Target, an HTH arsR-type domain-containing protein from bacteria: MKFEKVDEMAMFYKVIGDPTRVKILYTLLEKEHNVSEIADALEMTPSAISHQLSRLKQFRLVKSKRVGKEIYYSLDDDHVLQIFNLTLEHLEHQ

Starting antibody Fv (each chain numbered sequentially, with H: for heavy, L: for light and no prefix for target residues): VH: EVQLVESGGGLVQPGGSLRLSCAASGYTLRSYALHWVRQAPGKGLEWVARVLVRFGEPSYNQKFKGRFTLSVDNSKNTAYLQMNSLRAEDTAVYYCARRFMEWWGQGTLVTVSS VL: DIQMTQSPSSLSASVGDRVTITCRSSQSLDVDPDNYVFHWYQQKPGKAPKLLIYTPSGLHSGVPSRFSGSGSGTDFTLTISSLQPEDFATYFCSQTEDIPYTFGQGTKVEIK

Predicted complex (target, then binder):
Amino acid sequence: MKFEKVDEMAMFYKVIGDPTRVKILYTLLEKEHNVSEIADALEMTPSAISHQLSRLKQFRLVKSKRVGKEIYYSLDDDHVLQIFNLTLEHLEHQ
Amino acid sequence: EVQLVESGGGLVQPGGSLRLSCAASGYTLRSYALHWVRQAPGKGLEWVARVLVRFGEPSYNQKFKGRFTLSVDNSKNTAYLQMNSLRAEDTAVYYCARRFMEWWGQGTLVTVSS
Amino acid sequence: DIQMTQSPSSLSASVGDRVTITCRSSQSLDVDPDNYVFHWYQQKPGKAPKLLIYTPSGLHSGVPSRFSGSGSGTDFTLTISSLQPEDFATYFCSQTEDIPYTFGQGTKVEIK
């Protein structure tokens, strides 16, 4: 890891460290979802979820693709999935 | 198409217990939040509890002091409200409702009387 | 707890009248477009409530355009622009900003 990544890494973890964003990422563990589906699961508005997804996408925690007229979100890559799973495994030992 | 059907209401003595059911059809319960709301005869509406079903994360009206417990069985597409230590003032029609309380069942009557 | 107070408790009006119901919350509600924290419901005798208006003025699906909502902060209004016979009901406001979620005491609208 290059030294210049320290600030970027700190912000990456700070973005994850929000309960709403953790729930969004948890929803995306099993498959991709559109904004409405995520909003329904959290009982939040599509607009509020869209704002959260924009922030997650900015930090490469999620990615999007267009499917017809809908935009679907998923975890950005396998590393994001592995980070989430390792965190869960650590917490389950408690 | 979308339906929520409450059941399990009835007559119970003070101090007793009842378990209410909310069977969902026309949609997957796990996809939405679910609420319990009650209404005493001739009175207003009182929020009881909500669960974010996907996460199993319940929130309760503290007025009930842990006497009521919300749970979900996803395999049956059904939510439950376990009510313990029932009192006369718990007499009401109990409704379940989907996210933002946008869709309601028809309710089930609970009567607490000796 | 956030208390919701409706006015009037009841009213009588004729078909075609304009009806206004007010709701005041004990604390300011954050009703910006991203927060659905205030709602209006209609309840007919023996029936479950139905959602009419979600925050601040959005009509729920299937609700006639004669219904409208407005307000911000602590003061909210439901308006029925031209009362119809099927609008006989009790109307409730509610807040979902803070637990416990709470409802107004209701406004009974009688036609005639």
């Amino acid at each position: 890891m290059k030294f210049e990544k320290v600030d970027e890494m700190a912000m990456f973890y700070k973005v994850i460290g929000d309960p709403t964003r953790v729930k969004i990422l948890y929803t995306l563990l099993e498959k991709e979802h559109n904004v409405s589906e995520i909003a329904d699961a959290l009982e939040m508005t599509p607009s509020a979820i869209s704002h959260q997804l924009s922030r997650l996408k900015q930090f490469r925690l999620v990615k999007s693709k267009r499917v017809g007229k809908e935009i679907y979100y998923s975890l950005d890559d396998d590393h994001v999935l592995q980070i989430f799973n390792l965190t869960l495994e650590h917490l389950e030992h408690q | 198409e979308v339906q929520l059907v409450e059941s399990g209401g009835g007559l119970v003595q003070p101090g007793g217990s009842l378990r209410l059911s909310c069977a969902a059809s026309g949609y997957t319960l796990r996809s939405y939040a679910l609420h319990w709301v009650r209404q005493a005869p001739g009175k207003g509406l009182e929020w009881v509890a909500r669960v974010l079903v996907r996460f199993g994360e319940p929130s309760y009206n503290q007025k009930f002091k842990g006497r009521f417990t919300l749970s979900v069985d996803n395999s049956k597409n059904t939510a439950y409200l376990q009510m313990n230590s029932l009192r006369a003032e718990d007499t009401a029609v109990y409704y379940c409702a989907r996210r933002f309380m946008e869709w309601w069942g028809q309710g089930t009557l609970v009567t607490v009387s000796s | 707890d956030i208390q919701m107070t409706q006015s009037p408790s009841s009213l009588s009006a004729s078909v075609g009248d304009r009806v206004t119901i007010t709701c005041r919350s004990s604390q300011s509600l954050d009703v910006d477009p991203d927060n659905y924290v205030f709602h209006w419901y209609q309840q007919k005798p023996g029936k479950a409530p139905k959602l009419l208006i979600y925050t601040p003025s959005g009509l729920h699906s299937g609700v006639p355009s004669r219904f409208s909502g407005s307000g911000s902060g602590t003061d909210f209004t439901l308006t029925i622009s031209s009362l119809q016979p099927e609008d006989f009901a009790t109307y409730f406001c509610s807040q979902t900003e803070d637990i416990p979620y709470t409802f107004g005491q209701g406004t009974k609208v009688e036609i005639k």

All structures and outcomes below were predicted by computation, not measured.

## Candidate 1

Grafting H:R30A/H:R54H/H:F55Q onto the starting design greatly loosened its predicted grip on the target. Both arginines had formed salt bridges with E30, H:R54 had also lain against T27, and H:F55 had rested on K23, Y26 and L42. The variant could not be placed reliably, but losing both positive charges and the phenyl ring probably stripped away too much support.

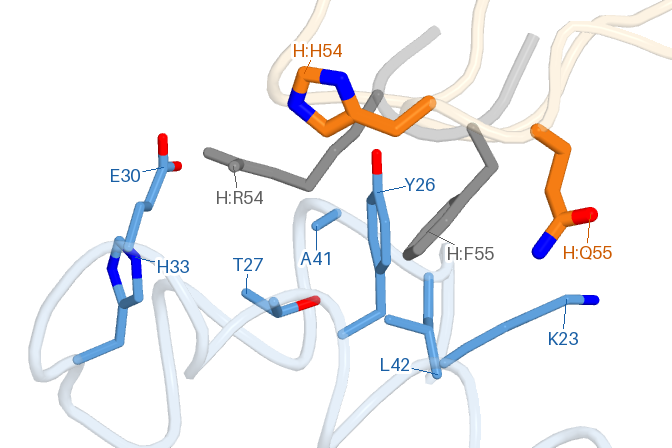
H:F55Q/H:R54H laid onto the earlier pose near K23, Y26, T27, E30 and L42, with old side chains gray, new ones orange and target residues blue. Dashes in these pictures mark polar contacts in a single prediction; the description keeps to bonds found in a majority of the models.

## Candidate 2

Swapped into the starting design, H:R54M/L:V31D/L:P33Y boosted predicted binding, and the variant became the running best. In CDR-H2, H:M54 gave up the E30 salt bridge and laid its flexible, nonpolar chain across Y26, T27 and A41. In CDR-L1, where proline had made no lasting contact, L:Y33 formed a backbone hydrogen bond with T45 and packed against A48 and H51. L:D31 stayed off the target. Either new set of contacts could have supplied the gain.

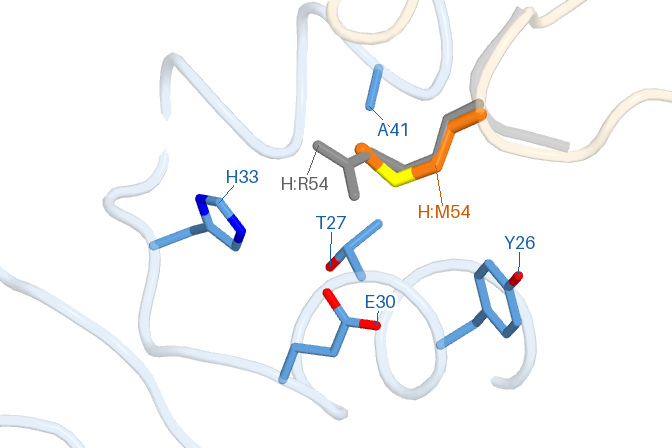
H:R54M beside Y26, T27, E30 and A41.

## Candidate 3

What H:F55W/L:D34P produced was much weaker predicted binding. The larger H:W55 added T27 and A41 to the phenylalanine's contacts, while L:P34 lost a glancing touch on T45. Backbone hydrogen bonds from H:S31 to A41 and L:Y33 to T45 disappeared, as did H:M54's contact with A41. The bulky indole or the rigid proline may have shifted the loops, at a cost that extra packing could not repay.

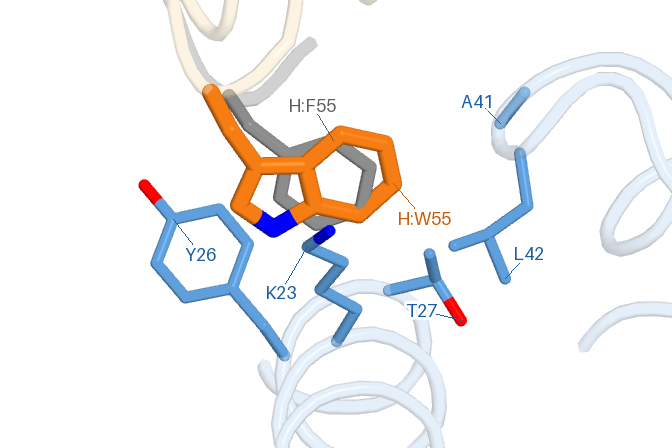
H:F55W among K23, Y26, T27, A41 and L42.

## Candidate 4

The H:A33H/H:F100K/L:Y36L mutations severely compromised predicted affinity. H:A33 and H:F100 had both pressed against E43, the latter also making a backbone hydrogen bond to it, and L:Y36 had covered M44 and T45. No dependable model of the complex emerged, so crowding by histidine and the loss of aromatic packing remained only plausible causes.

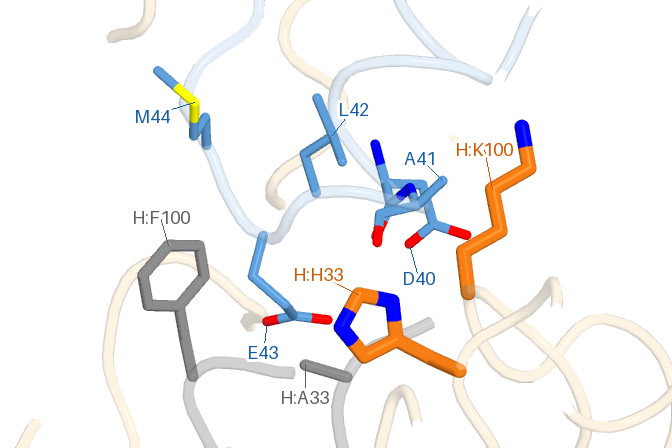
H:A33H/H:F100K beside the target stretch from D40 to M44.

## Candidate 5

Modelled binding after L:Y33G/L:D34L was about the same, and the running best stood. Glycine kept the backbone hydrogen bond to T45 but lost the tyrosine's contacts with A48 and H51. L:L34, replacing an aspartate that had only grazed T45, made its own backbone bond there and leaned on A48. The leucine may have compensated for the missing ring.

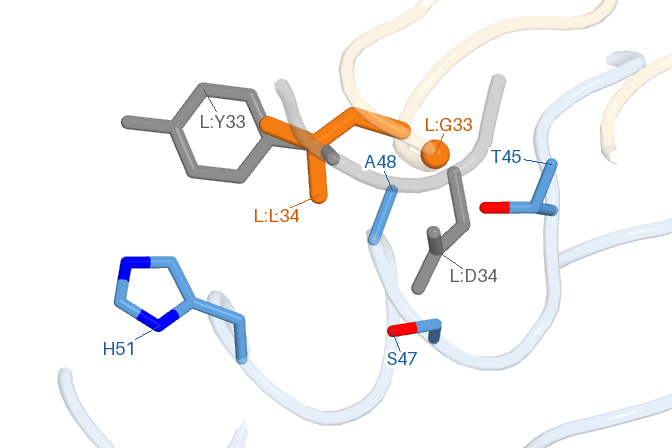
L:Y33G/L:D34L near T45, S47, A48 and H51.

## Candidate 6

Grafting H:F55D/H:F100A onto the running best sharply loosened its computed grip. H:F55 had sat against Y26, L42 and K23, whose nonpolar surfaces would poorly suit a short, charged aspartate. In CDR-H3, alanine removed the ring beside E43. Either loss could have mattered, though the variant's position on the target was too uncertain to tell.

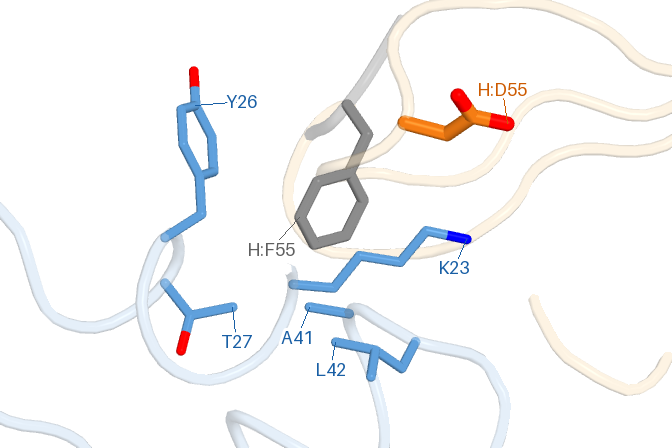
H:F55D laid onto the earlier pose near K23, Y26 and L42.

## Candidate 7

Swapped into the running best, H:R50V/L:Y36D impaired predicted binding. Valine abolished the salt bridge between H:R50 and E43, and L:D36 merely brushed T45 where tyrosine had covered both M44 and T45. New contacts elsewhere, with D40 and M44, apparently did not make up for the lost charge pairing and aromatic surface.

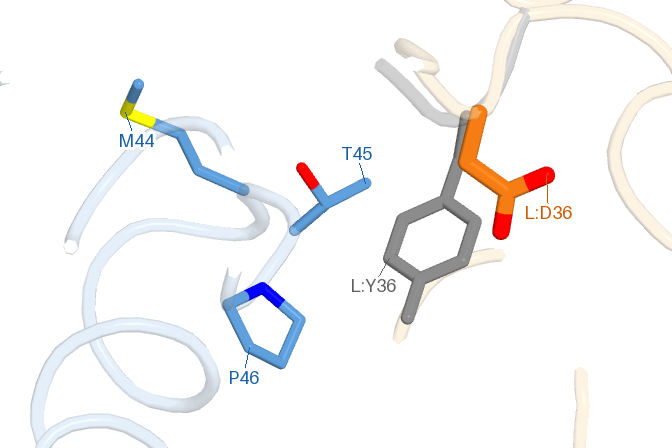
L:Y36D beside M44, T45 and P46.

## Candidate 8

What H:V53P/L:Y33P/L:G58N produced was weaker modelled binding. Returning L:Y33 to proline removed its backbone hydrogen bond to T45 and its packing with A48 and H51. The other two positions had no stable contact before or after. The reversion was the most visible explanation, although H:P53 might also have strained CDR-H2.

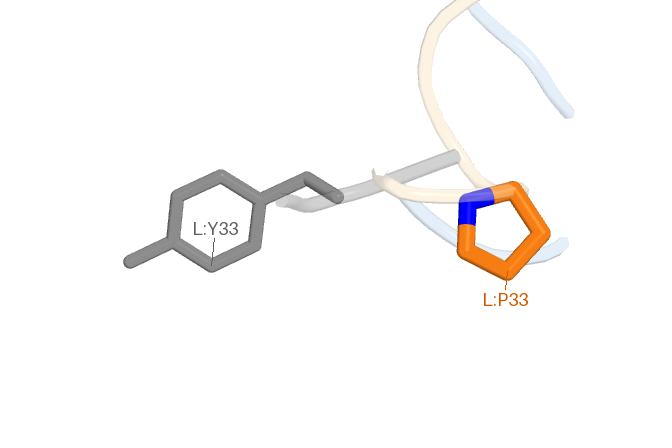
L:Y33P, with the old binder laid onto the new pose and no target residue close enough to draw.

## Candidate 9

The H:Y32F/H:R99A/L:Y36H mutations compromised predicted affinity. H:F32 still lay against D40, but H:A99 lost the arginine's salt bridge and packing with D40 and scarcely reached E43. The smaller ring of L:H36 held T45 and let go of M44. These last two mutations seemed the likelier causes, though neither was tested alone.

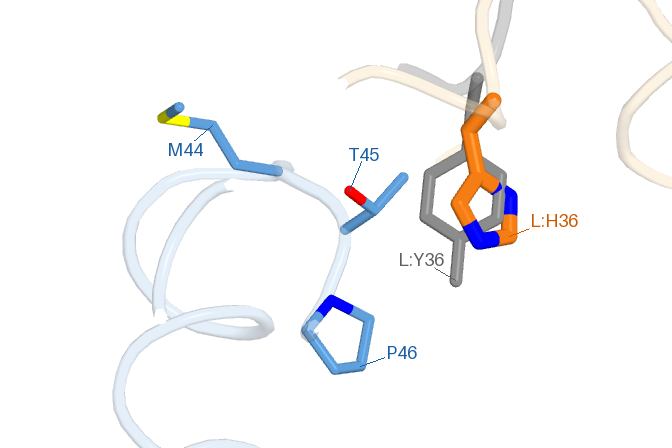
L:Y36H next to M44, T45 and P46.

## Candidate 10

Computed binding after H:F55W/L:Y33L was weaker. Tryptophan kept the phenylalanine's partners and added A41, but neighbouring H:M54 came away from Y26. L:L33 only skimmed T45 and S47, without the tyrosine's backbone bond or packing. As in candidate 3, tryptophan came with a loss of CDR-L1 contacts, so its own effect stayed unclear.

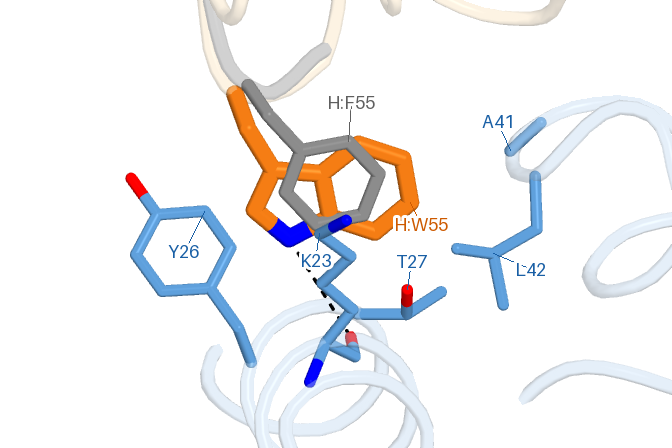
H:F55W against K23, Y26, A41 and L42.

## Candidate 11

Grafting H:S31G/H:R99N onto the running best improved its predicted grip, and both mutations were carried forward. In CDR-H1, H:G31 kept the hydrogen bond to A41, which joined the two backbones and needed no side chain. In CDR-H3, H:N99 exchanged the D40 salt bridge for a hydrogen bond to that residue's backbone while staying against E43. A compact amide may have fitted better than a long arginine, though the glycine could also have contributed.

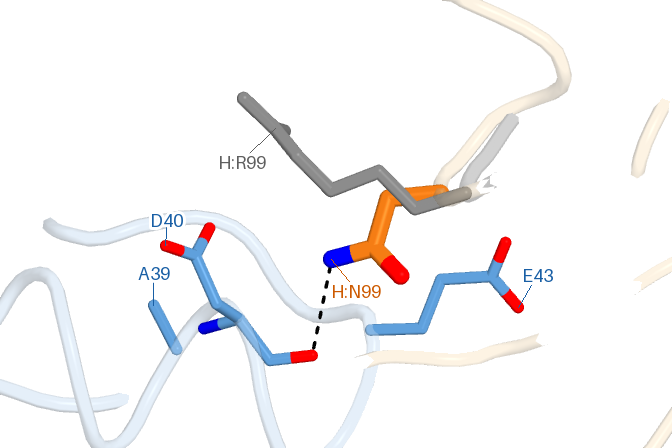
H:R99N near A39, D40 and E43.

## Candidate 12

Swapped into the running best, H:N99V/L:H60Q impaired modelled binding. Valine still met E43, but its side chain could not hydrogen bond, and the link to the D40 backbone vanished. Neither L:H60 nor its replacement engaged the target, which pointed to that lost bond as the probable cause.

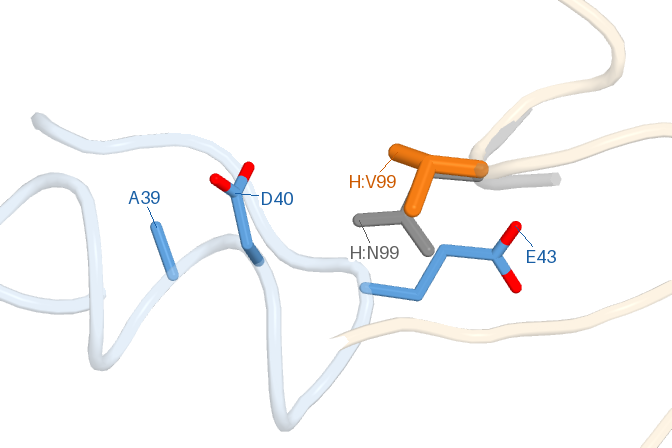
H:N99V near A39, D40 and E43.

## Candidate 13

What H:M54I/L:H60Q/L:E97L produced was weaker predicted binding. Isoleucine touched Y26 and T27 as methionine had, and both light-chain positions stayed clear of the target. L:Y33 lost its backbone bond to T45, while L:D34 gained a hydrogen bond to S47. These small shifts did not clearly explain the decline.

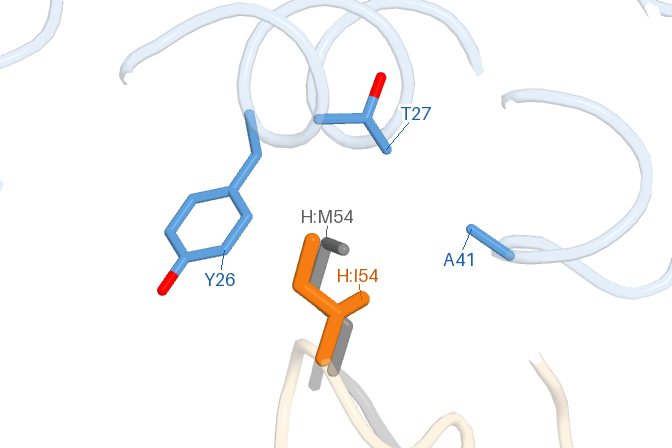
H:M54I beside Y26, T27 and A41.

## Candidate 14

The L:V37M/L:P56A mutations left predicted affinity about the same and were not kept. Neither original residue had held a stable contact, and of the new ones only L:M37 reached the target, grazing T45. L:Y33 and L:Y36 lost their respective bond and packing with T45, perhaps offset by a new hydrogen bond from L:N35 to S47.

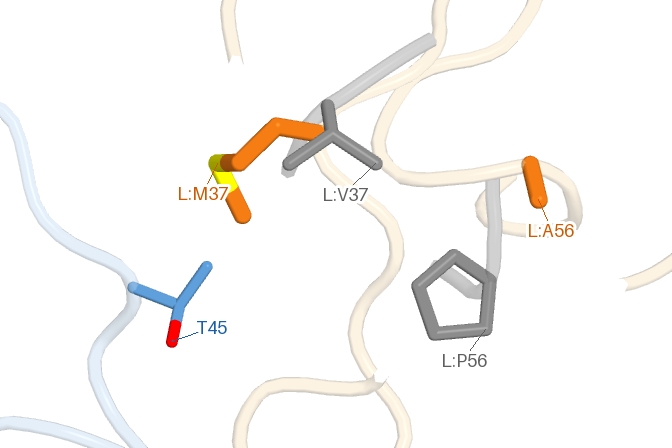
L:V37M/L:P56A with T45.

## Candidate 15

Predicted binding after L:D30L/L:V37M was essentially unchanged, so the running best stayed. L:L30, like the aspartate before it, did not engage the target, and L:M37 again brushed T45. The same T45 contacts were lost as in candidate 14, while L:N35 hydrogen bonded to T45 and L:Y33 to Q52. CDR-L1 seemed able to trade contacts at little cost.

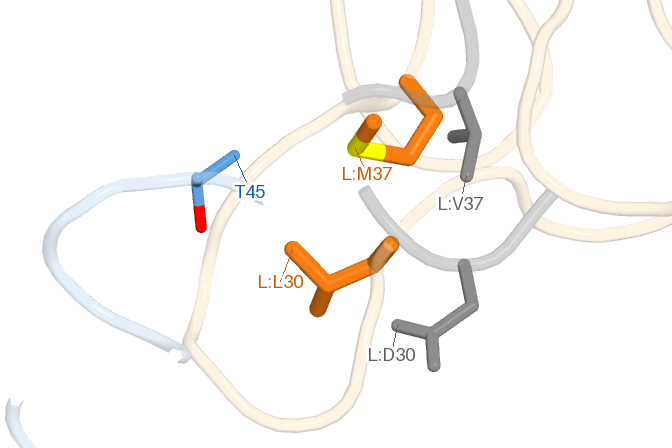
L:D30L/L:V37M with T45.

## Candidate 16

Grafting H:Y32H/H:H35K onto the running best loosened its modelled grip. H:H32 remained against D40, and H:K35 turned a hydrogen bond with E43 into a salt bridge. However, H:N99 lost its hold on D40 and E43, and H:F100 lost its backbone bond to E43. The longer lysine may have gained its charge pair by disturbing the network around that glutamate.

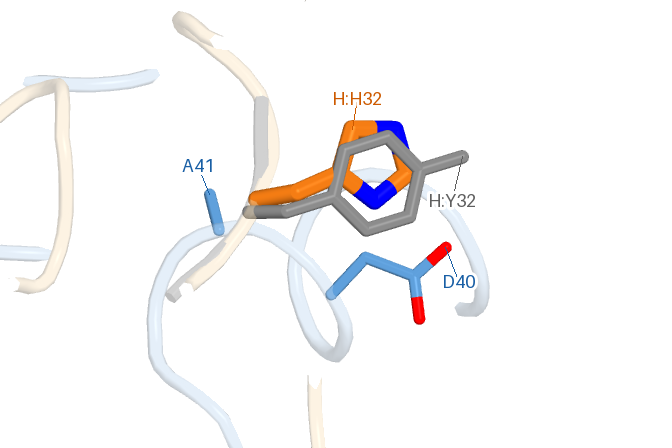
H:Y32H beside D40 and A41.

## Candidate 17

Swapped into the running best, H:P58I/L:V37M boosted predicted binding, and both mutations were kept. Neither position made a lasting contact before or after, but CDR-H2 engaged more fully: H:M54 reached A41, H:F55 reached T27, and H:E57 formed a salt bridge with K23. Replacing the proline may have let that loop settle against the target. The earlier neutral results with L:V37M fitted this reading, although H:P58I was never tested alone.

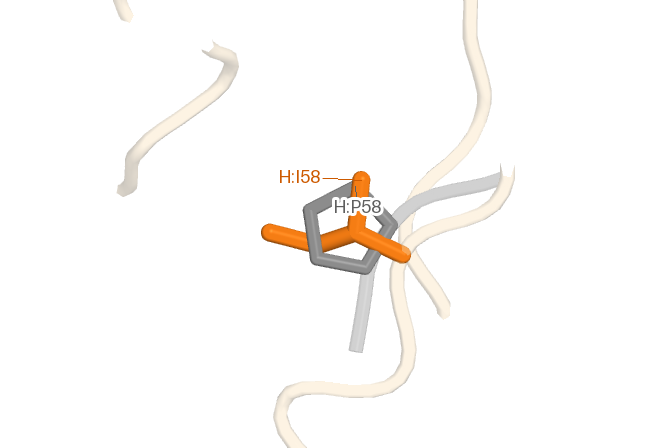
H:P58I, with no target residue near enough to draw.

## Candidate 18

What H:A33H/H:N99H produced was far weaker predicted binding. Both original residues had lain against E43, and H:N99 had bonded to the D40 backbone. As with H:A33H in candidate 4, no trustworthy placement was found. The imidazole rings probably needed more room than the space around E43 allowed.

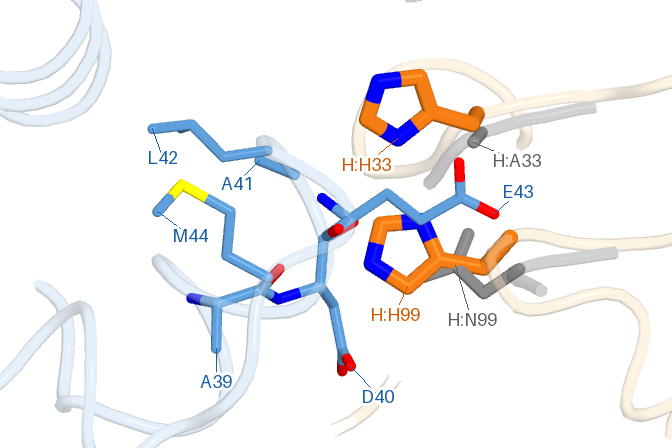
H:A33H/H:N99H laid onto the earlier pose along A39 to M44.

## The best design

Candidate 17 was the best overall, with a confidently modelled interface and far stronger predicted binding than the start. It carried H:S31G/H:R54M/H:P58I/H:R99N/L:V31D/L:P33Y/L:V37M.

Final sequence: VH: EVQLVESGGGLVQPGGSLRLSCAASGYTLRGYALHWVRQAPGKGLEWVARVLVMFGEISYNQKFKGRFTLSVDNSKNTAYLQMNSLRAEDTAVYYCARNFMEWWGQGTLVTVSS VL: DIQMTQSPSSLSASVGDRVTITCRSSQSLDDDYDNYMFHWYQQKPGKAPKLLIYTPSGLHSGVPSRFSGSGSGTDFTLTISSLQPEDFATYFCSQTEDIPYTFGQGTKVEIK

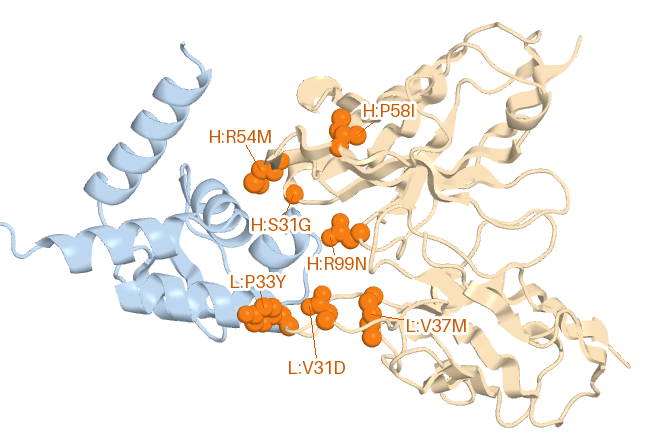
The final complex, with the target pale blue, the binder pale orange and side chains that differ from the start as orange spheres.

## What the target wanted

The predictions favored a close-fitting polar site around E43: positive H:R50, hydrogen-bonding H:H35, small H:A33 and a backbone bond from H:F100. Beside it, they favored a short amide at H:N99 for the D40 backbone, with the ring of H:Y32 against D40 and the backbone of H:G31 bonded to A41.

On the helical surface of K23, Y26, T27, A41 and L42, they favored flexible, nonpolar H:M54 and aromatic H:F55, with acidic H:E57 paired to K23 and isoleucine in place of H:P58. In the light chain, aromatic L:Y36 covered M44 and T45. Other CDR-L1 contacts were more interchangeable, and the final backbone bond to T45 came from L:D34 instead of L:Y33.

The predictions disfavored designs that crowded E43, removed its salt bridge, put polar residues or tryptophan at H:F55, or shrank H:F100 or L:Y36. Because mutations always came in groups, these preferences remained inferences. Added packing or a new salt bridge did not pay when the surrounding backbone hydrogen bonds were lost.